# A nanobody against a helical face of triosephosphate isomerase

How do you grip a hydrophobic patch surrounded by charge? On this face of triosephosphate isomerase from the Patescibacteria group, leucine, methionine and valine lie among glutamates and arginines. A binder must cover the greasy side chains without stripping water from charges it cannot pair.

Our target: MHDGHIIIGNWKMNLDAFASRALADELRKKLAGIRLAPNLEVVVCPSYDALASVGEALSGSALQLGAQDVFWQEKGAYTGEISASMLAALGVRLVIVGHSERRTHLHETDELVNMKVKAALSQGMTPVLCVGETYDERRIGHTELILMRQVVEGLKGITLGPDNKLVIAYEPVWVIGTGQAIDPAQAERAIQVIRQSLIDLYPPATIATQIRVIYGGSVDPGNIANYTTIPGIRGVLVGAASIHAENFIKLLASFT

Our starting nanobody: EVQLLESGGGEVQPGGSLRLSCAASGFTVSDYFMSWYRQAPGKQREWVSTISRGGQTFYAESVKGRFTISRDNAKNTLYLQMSSLRAEDTAVYYCAKLDTRYIRLLESSFSWGQGTLVTVKP

Predicted complex (target, then binder):
Amino acid sequence: MHDGHIIIGNWKMNLDAFASRALADELRKKLAGIRLAPNLEVVVCPSYDALASVGEALSGSALQLGAQDVFWQEKGAYTGEISASMLAALGVRLVIVGHSERRTHLHETDELVNMKVKAALSQGMTPVLCVGETYDERRIGHTELILMRQVVEGLKGITLGPDNKLVIAYEPVWVIGTGQAIDPAQAERAIQVIRQSLIDLYPPATIATQIRVIYGGSVDPGNIANYTTIPGIRGVLVGAASIHAENFIKLLASFT
Amino acid sequence: EVQLLESGGGEVQPGGSLRLSCAASGFTVSDYFMSWYRQAPGKQREWVSTISRGGQTFYAESVKGRFTISRDNAKNTLYLQMSSLRAEDTAVYYCAKLDTRYIRLLESSFSWGQGTLVTVKP
């Protein structure tokens, strides 16, 4: 089913492996008592050190395992990096690529992001390509240009085979990590630019069946509907609220 | 040395048309994202249109359907064909080169021309 929403919990660097396993166990237990919307996909993305343990905890549940990053080479002398095939072997189904924190702190260029998108797709994983403008880019009128560039360059030379899936996450970078939410009208304008960029790259049928655009700013149970009702939005990428089981479950339940 | 020289501005009646040109030297226009920006008196510079390295074109909502960005790679020149002009289109129009090596868009990420004035008479 392709018309459903996707909810992705990005745990970032917040939980050690034991706390990550405990959160996964708690989510599995709480979800067993909840009837979620049909076709809702739910993914949690622990740090690398917890992938195997969280994957085991999620076994047999509706929750899918995701990763926060991937390297673009299959193997070799790349100390500290993890390949797409290594992630696939752990049951990872989805990988966050080009997250604003990596672009900012780890200097990920659009070229590097493009190679990571290709690597994820080659292993049948769903890449989540993160795009978004900073405060300074917004202030000087470059929002549309940066969004368009990040989509176009991040997807350069990529065709989607019939089983490939892709997610584009809009991150209003000027509020990421602050707990503040942006005006839904500002999110809607950004989503329109992103969707126009996709229309210029892919056939309508490919977009409709294989690509989802999601909101990656701050959400809580009280405001999430303001963003998920925006035309063309098919889910959310959740940060801080995803590491608290009660809050994450409330977000998931809002789709019932 | 990177140089951008805009031309083609002038006075026009509402509903009229103009074509702006941006002659580039010191680089190949098709290797970069090339954009038009405009700045009306007392207002912030605003994005108008962009053409990607692959030739994909993008437009601000305020100009969509009225303006067309293009380039001529043999002449190393960027164009903006403007039609159905309105009073609110009055501004100095700037050609801009963006180097894709920059992770973020800062003022220093752009090379700017000196601009060409477009005046749509009331």
């Amino acid at each position: 089913m392709h018309d459903g929403h996707i909810i992705i919990g990005n745990w970032k660097m917040n939980l050690d492996a034991f706390a990550s396993r405990a959160l996964a166990d708690e989510l599995r237990k709480k979800l067993a008592g909840i009837r979620l919307a049909p076709n809702l996909e739910v993914v949690v993305c622990p740090s690398y050190d917890a992938l195997a343990s969280v994957g085991e905890a999620l076994s047999g549940s509706a929750l899918q395992l995701g990763a926060q990053d991937v390297f673009w080479q299959e193997k070799g002398a790349y100390t500290g990096e993890i390949s797409a095939s290594m992630l696939a072997a752990l049951g990872v189904r989805l990988v966050i690529v080009g997250h604003s924190e990596r672009r900012t702190h780890l200097h990920e260029t659009d070229e590097l992001v493009n190679m990571k998108v290709k690597a994820a797709l080659s292993q049948g994983m769903t890449p989540v390509l993160c795009v978004g403008e900073t405060y300074d880019e917004r202030r000087i009128g470059h929002t549309e240009l940066i969004l368009m560039r990040q989509v176009v360059e991040g997807l350069k030379g990529i065709t989607l085979g019939p089983d490939n899936k892709l997610v584009i996450a809009y991150e209003p970078v000027w509020v990421i990590g602050t707990g503040q939410a942006i005006d839904p009208a500002q999110a809607e304008r950004a989503i329109q630019v992103i969707r126009q960029s996709l229309i210029d790259l892919y056939p309508p049928a490919t977009i409709a069946t294989q690509i989802r655009v999601i909101y990656g700013g701050s959400v809580d149970p009280g405001n999430i509907a303001n963003y998920t009702t925006i035309p063309g939005i098919r889910g959310v990428l959740v940060g801080a609220a995803s590491i608290h089981a009660e809050n994450f479950i409330k977000l998931l339940a809002s789709f019932t | 040395e990177v140089q951008l020289l805009e031309s083609g501005g002038g006075e026009v009646q509402p509903g009229g048309s103009l074509r702006l040109s941006c002659a580039a030297s010191g680089f190949t226009v098709s290797d970069y994202f090339m954009s038009w920006y405009r700045q009306a008196p007392g207002k912030q510079r605003e994005w108008v249109s962009t053409i990607s390295r692959g030739g994909q074109t993008f437009y601000a909502e305020s100009v969509k359907g009225r303006f067309t960005i293009s380039r001529d790679n043999a002449k190393n020149t960027l164009y903006l064909q403007m039609s159905s002009l309105r009073a609110e289109d009055t501004a100095v129009y700037y050609c801009a080169k963006l180097d894709t090596r920059y992770i973020r868009l800062l003022e220093s990420s752009f090379s700017w021309g000196q601009g060409t004035l477009v005046t749509v008479k009331p």

Every structure and binding effect here comes from computation, and none from measurement. Numbering runs sequentially along each chain, with no antibody scheme. In each round, a script makes substitutions in the current lead, our best nanobody so far, and we compare the two.

## The central helix and the CDR3 contacts

We begin with Phe33Trp in CDR1, where phenylalanine rests on the target's Arg149, Val152 and Glu153. Computed binding goes up, and this becomes the current lead. Tryptophan keeps those contacts, reaches the target's Leu145 and Met148, and hydrogen bonds to Glu153. Its broad ring and NH group probably suit this partly greasy, partly charged helix.

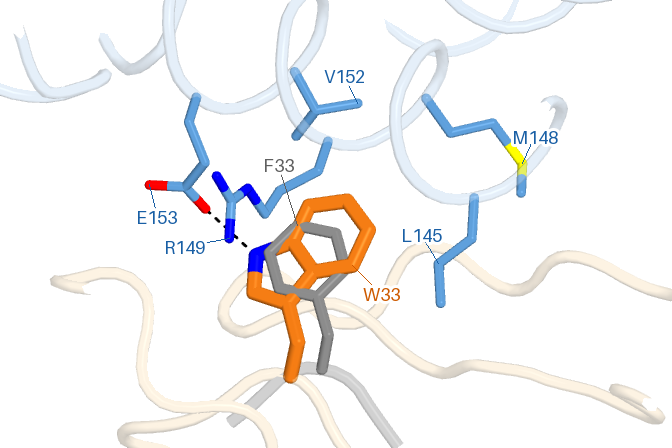
Phe33Trp, with the old side chain gray, the new one orange, and target residues Leu145, Met148, Arg149, Val152 and Glu153 blue. Here and below, any dashes link polar atoms that lie close in one sampled model; the text counts only contacts that most of the models share.

Round two is Ile103Thr in CDR3. Isoleucine lies against the target's His107, Glu108 and Thr109, while its backbone hydrogen bonds to target Arg149. The substitution is predicted to be severely damaging. No reliable pose emerges, but threonine may be too small and polar to cover that loop.

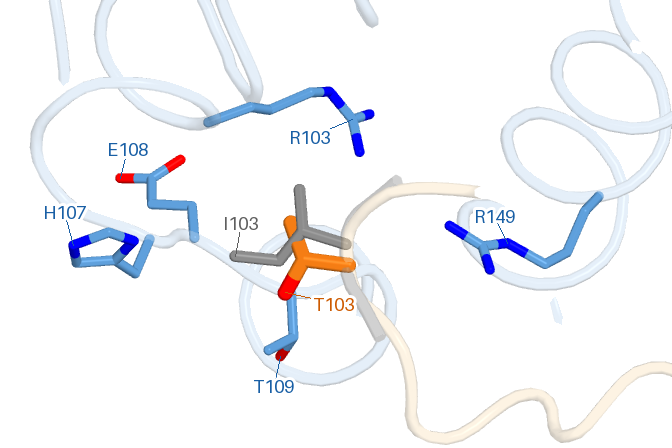
Ile103Thr near target Arg103, His107, Glu108, Thr109 and Arg149.

Next, Leu98Tyr/Thr100Pro changes CDR3 residues that only graze the target's Arg149 and, for threonine, Glu153. The variant scores far below the current lead and cannot be placed with confidence. A bulky ring or a constrained backbone might disturb the loop; this round cannot separate them.

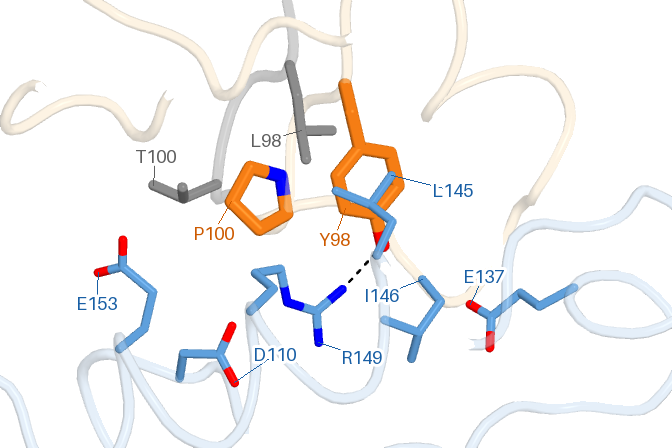
Leu98Tyr/Thr100Pro with target residues including Leu145, Arg149 and Glu153.

Now take Gln56Asn/Arg104Ser. The CDR2 glutamine brushes the target's Val152, Asp200 and Leu201. The CDR3 arginine lies along target Thr134 and Glu137, forming a salt bridge with that glutamate and a hydrogen bond to the Gly132 backbone. Computed binding goes down sharply, leaving no dependable pose. Lost packing at binder position 104 is plausible, though either substitution could contribute.

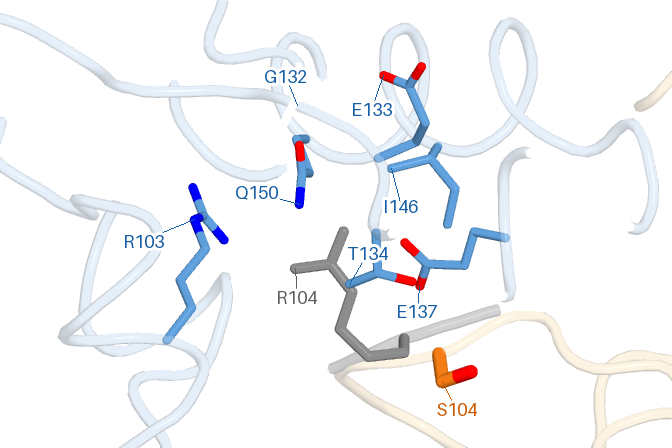
Arg104Ser with target residues including Gly132, Thr134 and Glu137.

## CDR2 and the hydrophobic patch

Round five brings Thr50Glu, at a CDR2 threonine that sits on the target's Leu145. It is predicted to impair binding greatly. There is no convincing pose, and the likely cost is burying a charge against leucine. The current lead still carries only Phe33Trp.

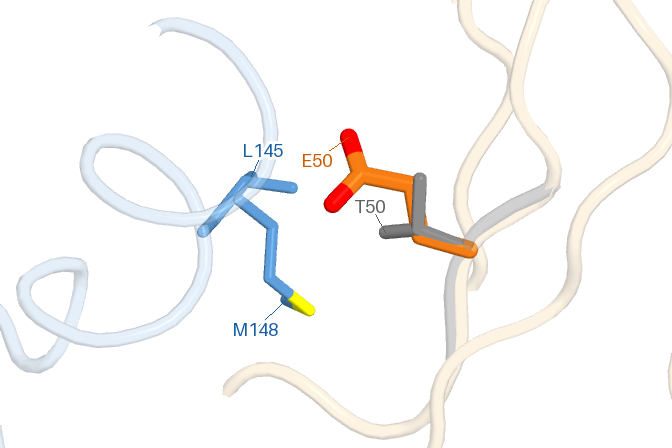
Thr50Glu, laid onto the earlier design's pose, beside target Leu145 and Met148.

In Phe58Leu/Thr100Pro, the CDR2 phenylalanine starts against target Met148, and the threonine skims Arg149 and Glu153. The pair is predicted to be advantageous, and we carry both forward. Leucine spans the target's Glu144, Leu145 and Met148, while proline hardly meets Arg149.

Elsewhere, binder Gln56, Leu105 and Leu106 gain packing on target Met148, Arg149 and Asp136, respectively. Binder Trp47 loses its packing on Met148, as do Leu105 and Phe110 on target His142. Leucine may fit the helix better and proline may steady CDR3, but neither is isolated. Since proline is acceptable here, suspicion for round three leans toward the tyrosine.

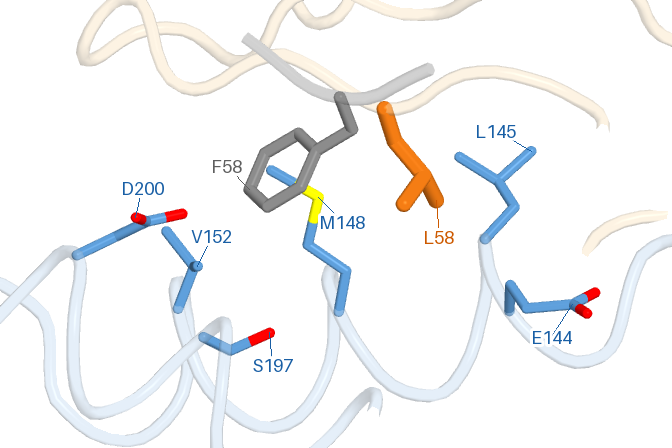
Phe58Leu with target residues including Glu144, Leu145 and Met148.

## Around the rim of the patch

Round seven pairs Leu98Asp/Ile103Ala. Leucine leans on the target's Arg149, and isoleucine on its His107 to Thr109 loop. This variant scores below the current lead. Aspartate forms a salt bridge with Arg149, but alanine scarcely reaches the loop, and binder Arg104 now sits near the like charge of target Arg103. Lost packing and repulsion may outweigh the new ion pair.

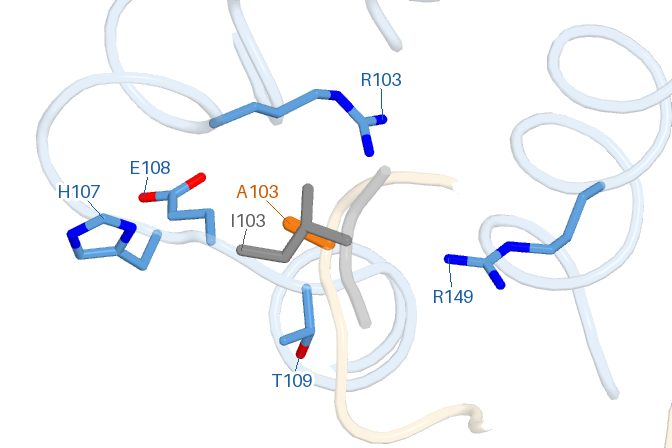
Ile103Ala near target Arg103, His107, Glu108, Thr109 and Arg149.

What about Arg53Asn? This CDR2 arginine forms a salt bridge with target Glu153 and lies against Lys156, despite their shared charge. Computed binding goes down steeply, with no trustworthy pose. The salt bridge is probably worth more than the repulsion costs, and short, neutral asparagine cannot replace it.

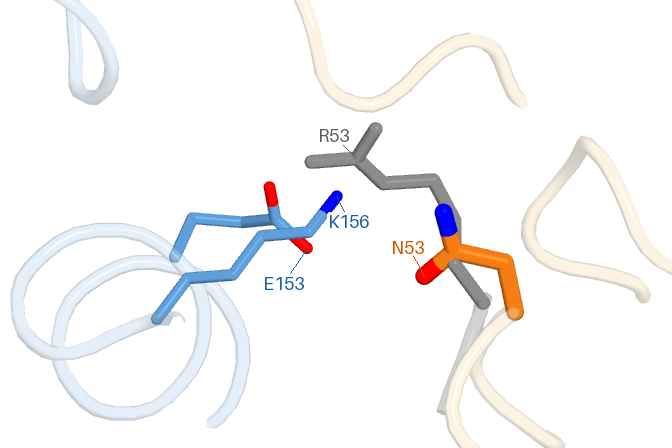
Arg53Asn beside target Glu153 and Lys156.

Thr57His alters a CDR2 residue in glancing contact with target Met148. It is predicted to impair binding. Histidine touches Met148 just as lightly, and binder Phe110 regains target His142, so the contacts do not explain the decline.

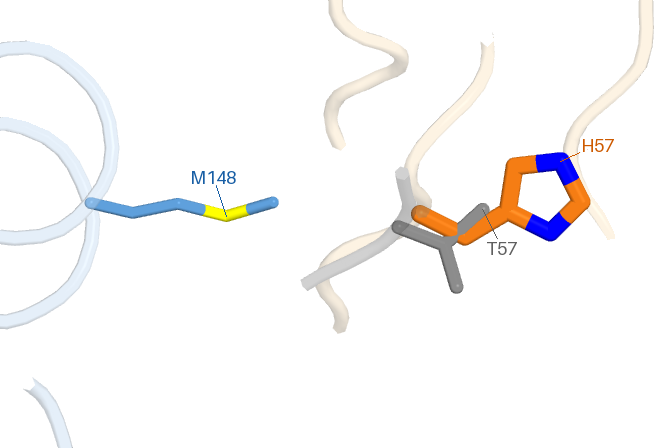
Thr57His beside target Met148.

## CDR3 between loop and helix

Round ten is Tyr102Ala/Arg104Val. The tyrosine's backbone hydrogen bonds to target Arg149, while the arginine now rests on target Thr134 and Glu137 without its earlier salt bridge. The pair is predicted to improve binding, and both join the current lead. Alanine keeps the backbone bond, and valine stays against Glu137. Compact side chains may preserve the useful contacts with less flexibility to lose, although we cannot divide the credit.

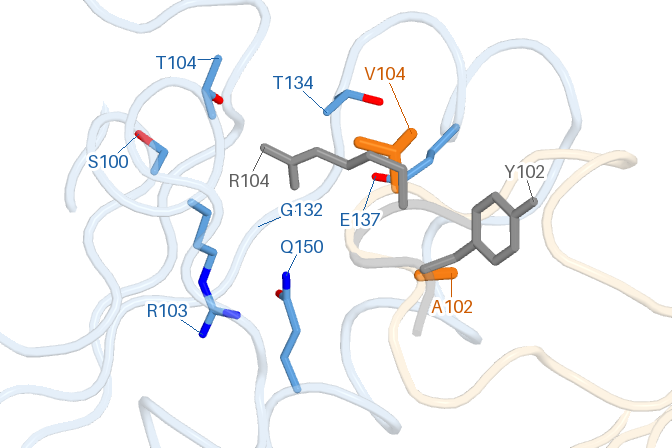
Tyr102Ala/Arg104Val with target residues including Arg103, Thr134 and Glu137.

With Ile103Ser/Leu106Asp, we change the isoleucine on the target's His107 to Thr109 loop and the leucine on its Asp136. The result scores far below the current lead and has no reliable pose. Serine probably gives up packing, while aspartate would face another negative charge.

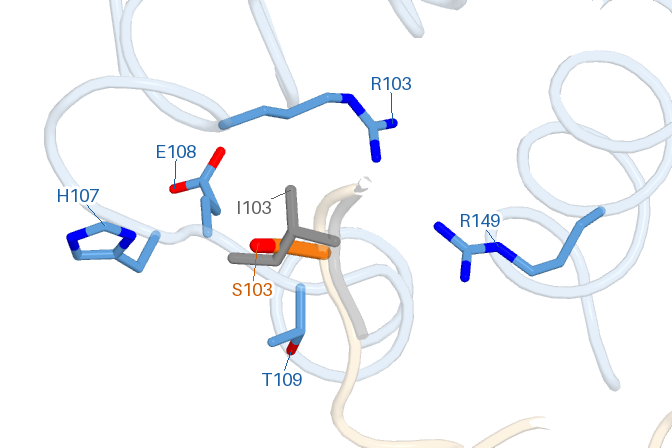
Ile103Ser near target Arg103, His107, Glu108, Thr109 and Arg149.

Ala102Asn revisits the residue whose backbone bonds to target Arg149. It is predicted to be highly damaging, and the pose becomes uncertain. The contacts offer no explanation, and size alone is unlikely, since tyrosine fits. Perhaps asparagine favors another loop shape.

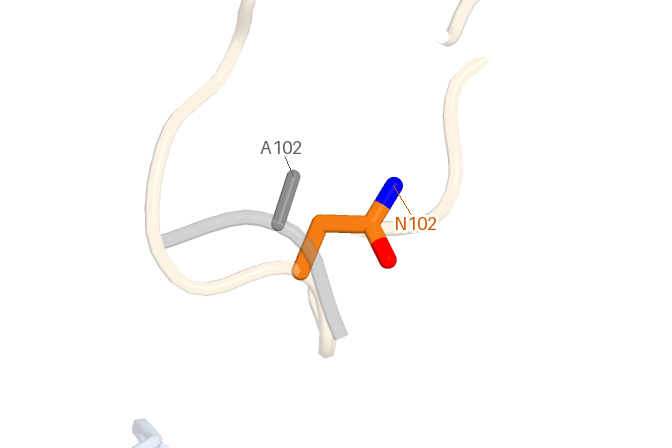
Ala102Asn, with no target residue close enough to be drawn.

Then comes Ile103Met/Leu105Thr. Isoleucine holds the same target loop; leucine covers target Leu145 and Ile146, with backbone hydrogen bonds to Glu137 and His142. Computed binding goes far down, and no clear pose remains. Flexible methionine may match the loop poorly, or threonine may leave the hydrophobic patch uncovered.

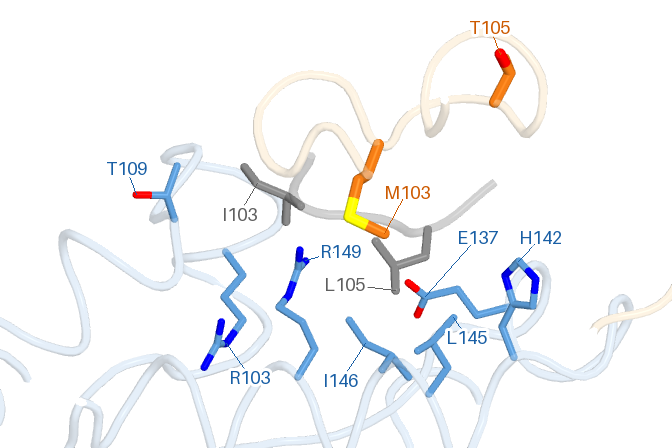
Ile103Met/Leu105Thr, laid onto the earlier design's pose, with target residues including Thr109, His142, Leu145 and Ile146.

Val104Ala shortens the side chain resting on target Glu137. It is predicted to impair binding severely. Yet alanine still meets Glu137, and binder Phe110 regains target His142, so the contacts leave the drop unexplained. With arginine and valine both accommodated, we might infer that this position needs some bulk.

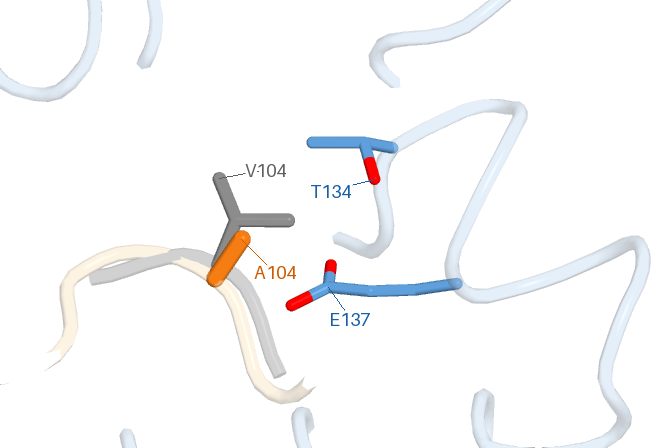
Val104Ala beside target Thr134 and Glu137.

## CDR1 and the edges of the interface

Round fifteen is Trp33Met/Tyr59Asn. Tryptophan spans the central helix and bonds to target Glu153, while tyrosine just brushes target Glu144. The variant scores below the current lead. It adopts a different pose, with methionine on the target's Met148, Val193 and Gln196. Losing the ring may remove an anchor, though the asparagine could also matter.

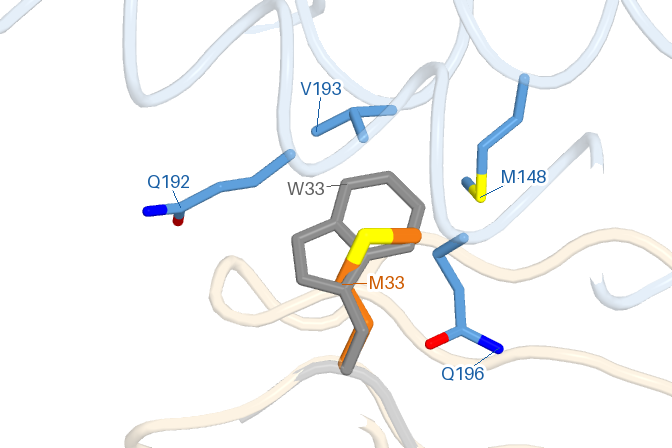
Trp33Met, with the old binder laid onto the new pose, near target Met148, Gln192, Val193 and Gln196.

Thr57Val/Arg101Leu changes residues that lightly touch target Met148 and Thr109, respectively. The pair is predicted to be very damaging. The pose shifts: valine grazes target Leu145, leucine finds no lasting partner, and binder Gln56 loses target Asp200. The original polar residues may help position their loops.

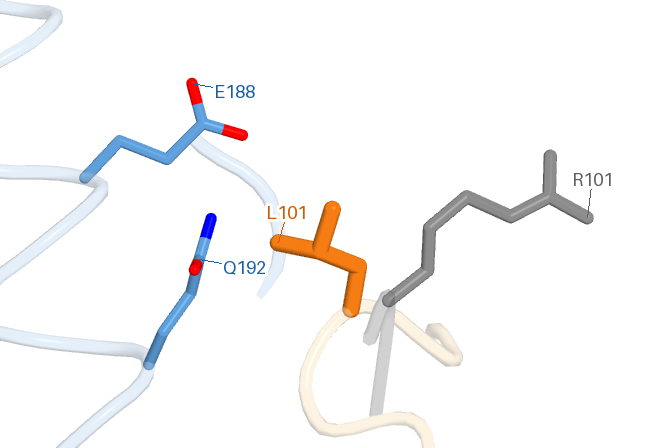
Arg101Leu, with the old binder laid onto the new pose, near target Glu188 and Gln192.

## The whole interface

The best design is the one from round ten, Phe33Trp/Phe58Leu/Thr100Pro/Tyr102Ala/Arg104Val. Its predicted binding is far above the start's, and its interface is modelled with confidence.

Its sequence: EVQLLESGGGEVQPGGSLRLSCAASGFTVSDYWMSWYRQAPGKQREWVSTISRGGQTLYAESVKGRFTISRDNAKNTLYLQMSSLRAEDTAVYYCAKLDPRAIVLLESSFSWGQGTLVTVKP

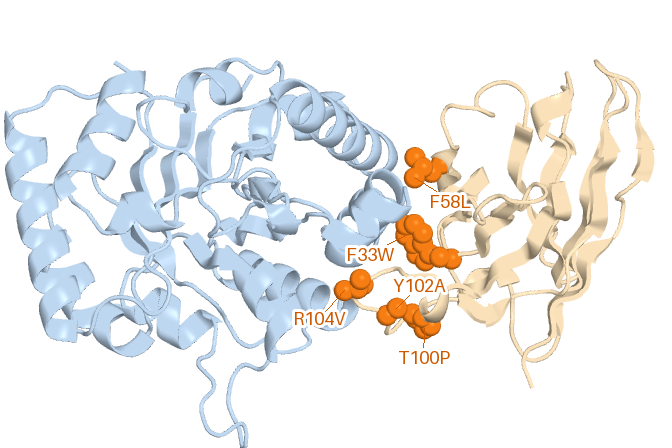
The final complex, with the target pale blue, the binder pale orange, and side chains that differ from the start as orange spheres.

So what does this target want? Along its central helix, the predictions favor a binder with tryptophan at 33, a small uncharged residue at 50, and leucines at 58 and 105, though those leucines are assessed only in paired substitutions. At the rim, they favor arginine at 53 to meet target Glu153.

In CDR3, they favor isoleucine at 103 against the target loop, more bulk than alanine at 104, and backbone hydrogen bonds from 102 and 105. They disfavor charge against target Leu145, small or polar residues at binder position 103, and asparagine at 102. They also counsel care at lightly contacting positions such as the binder's Thr57, where a substitution can still cost computed binding.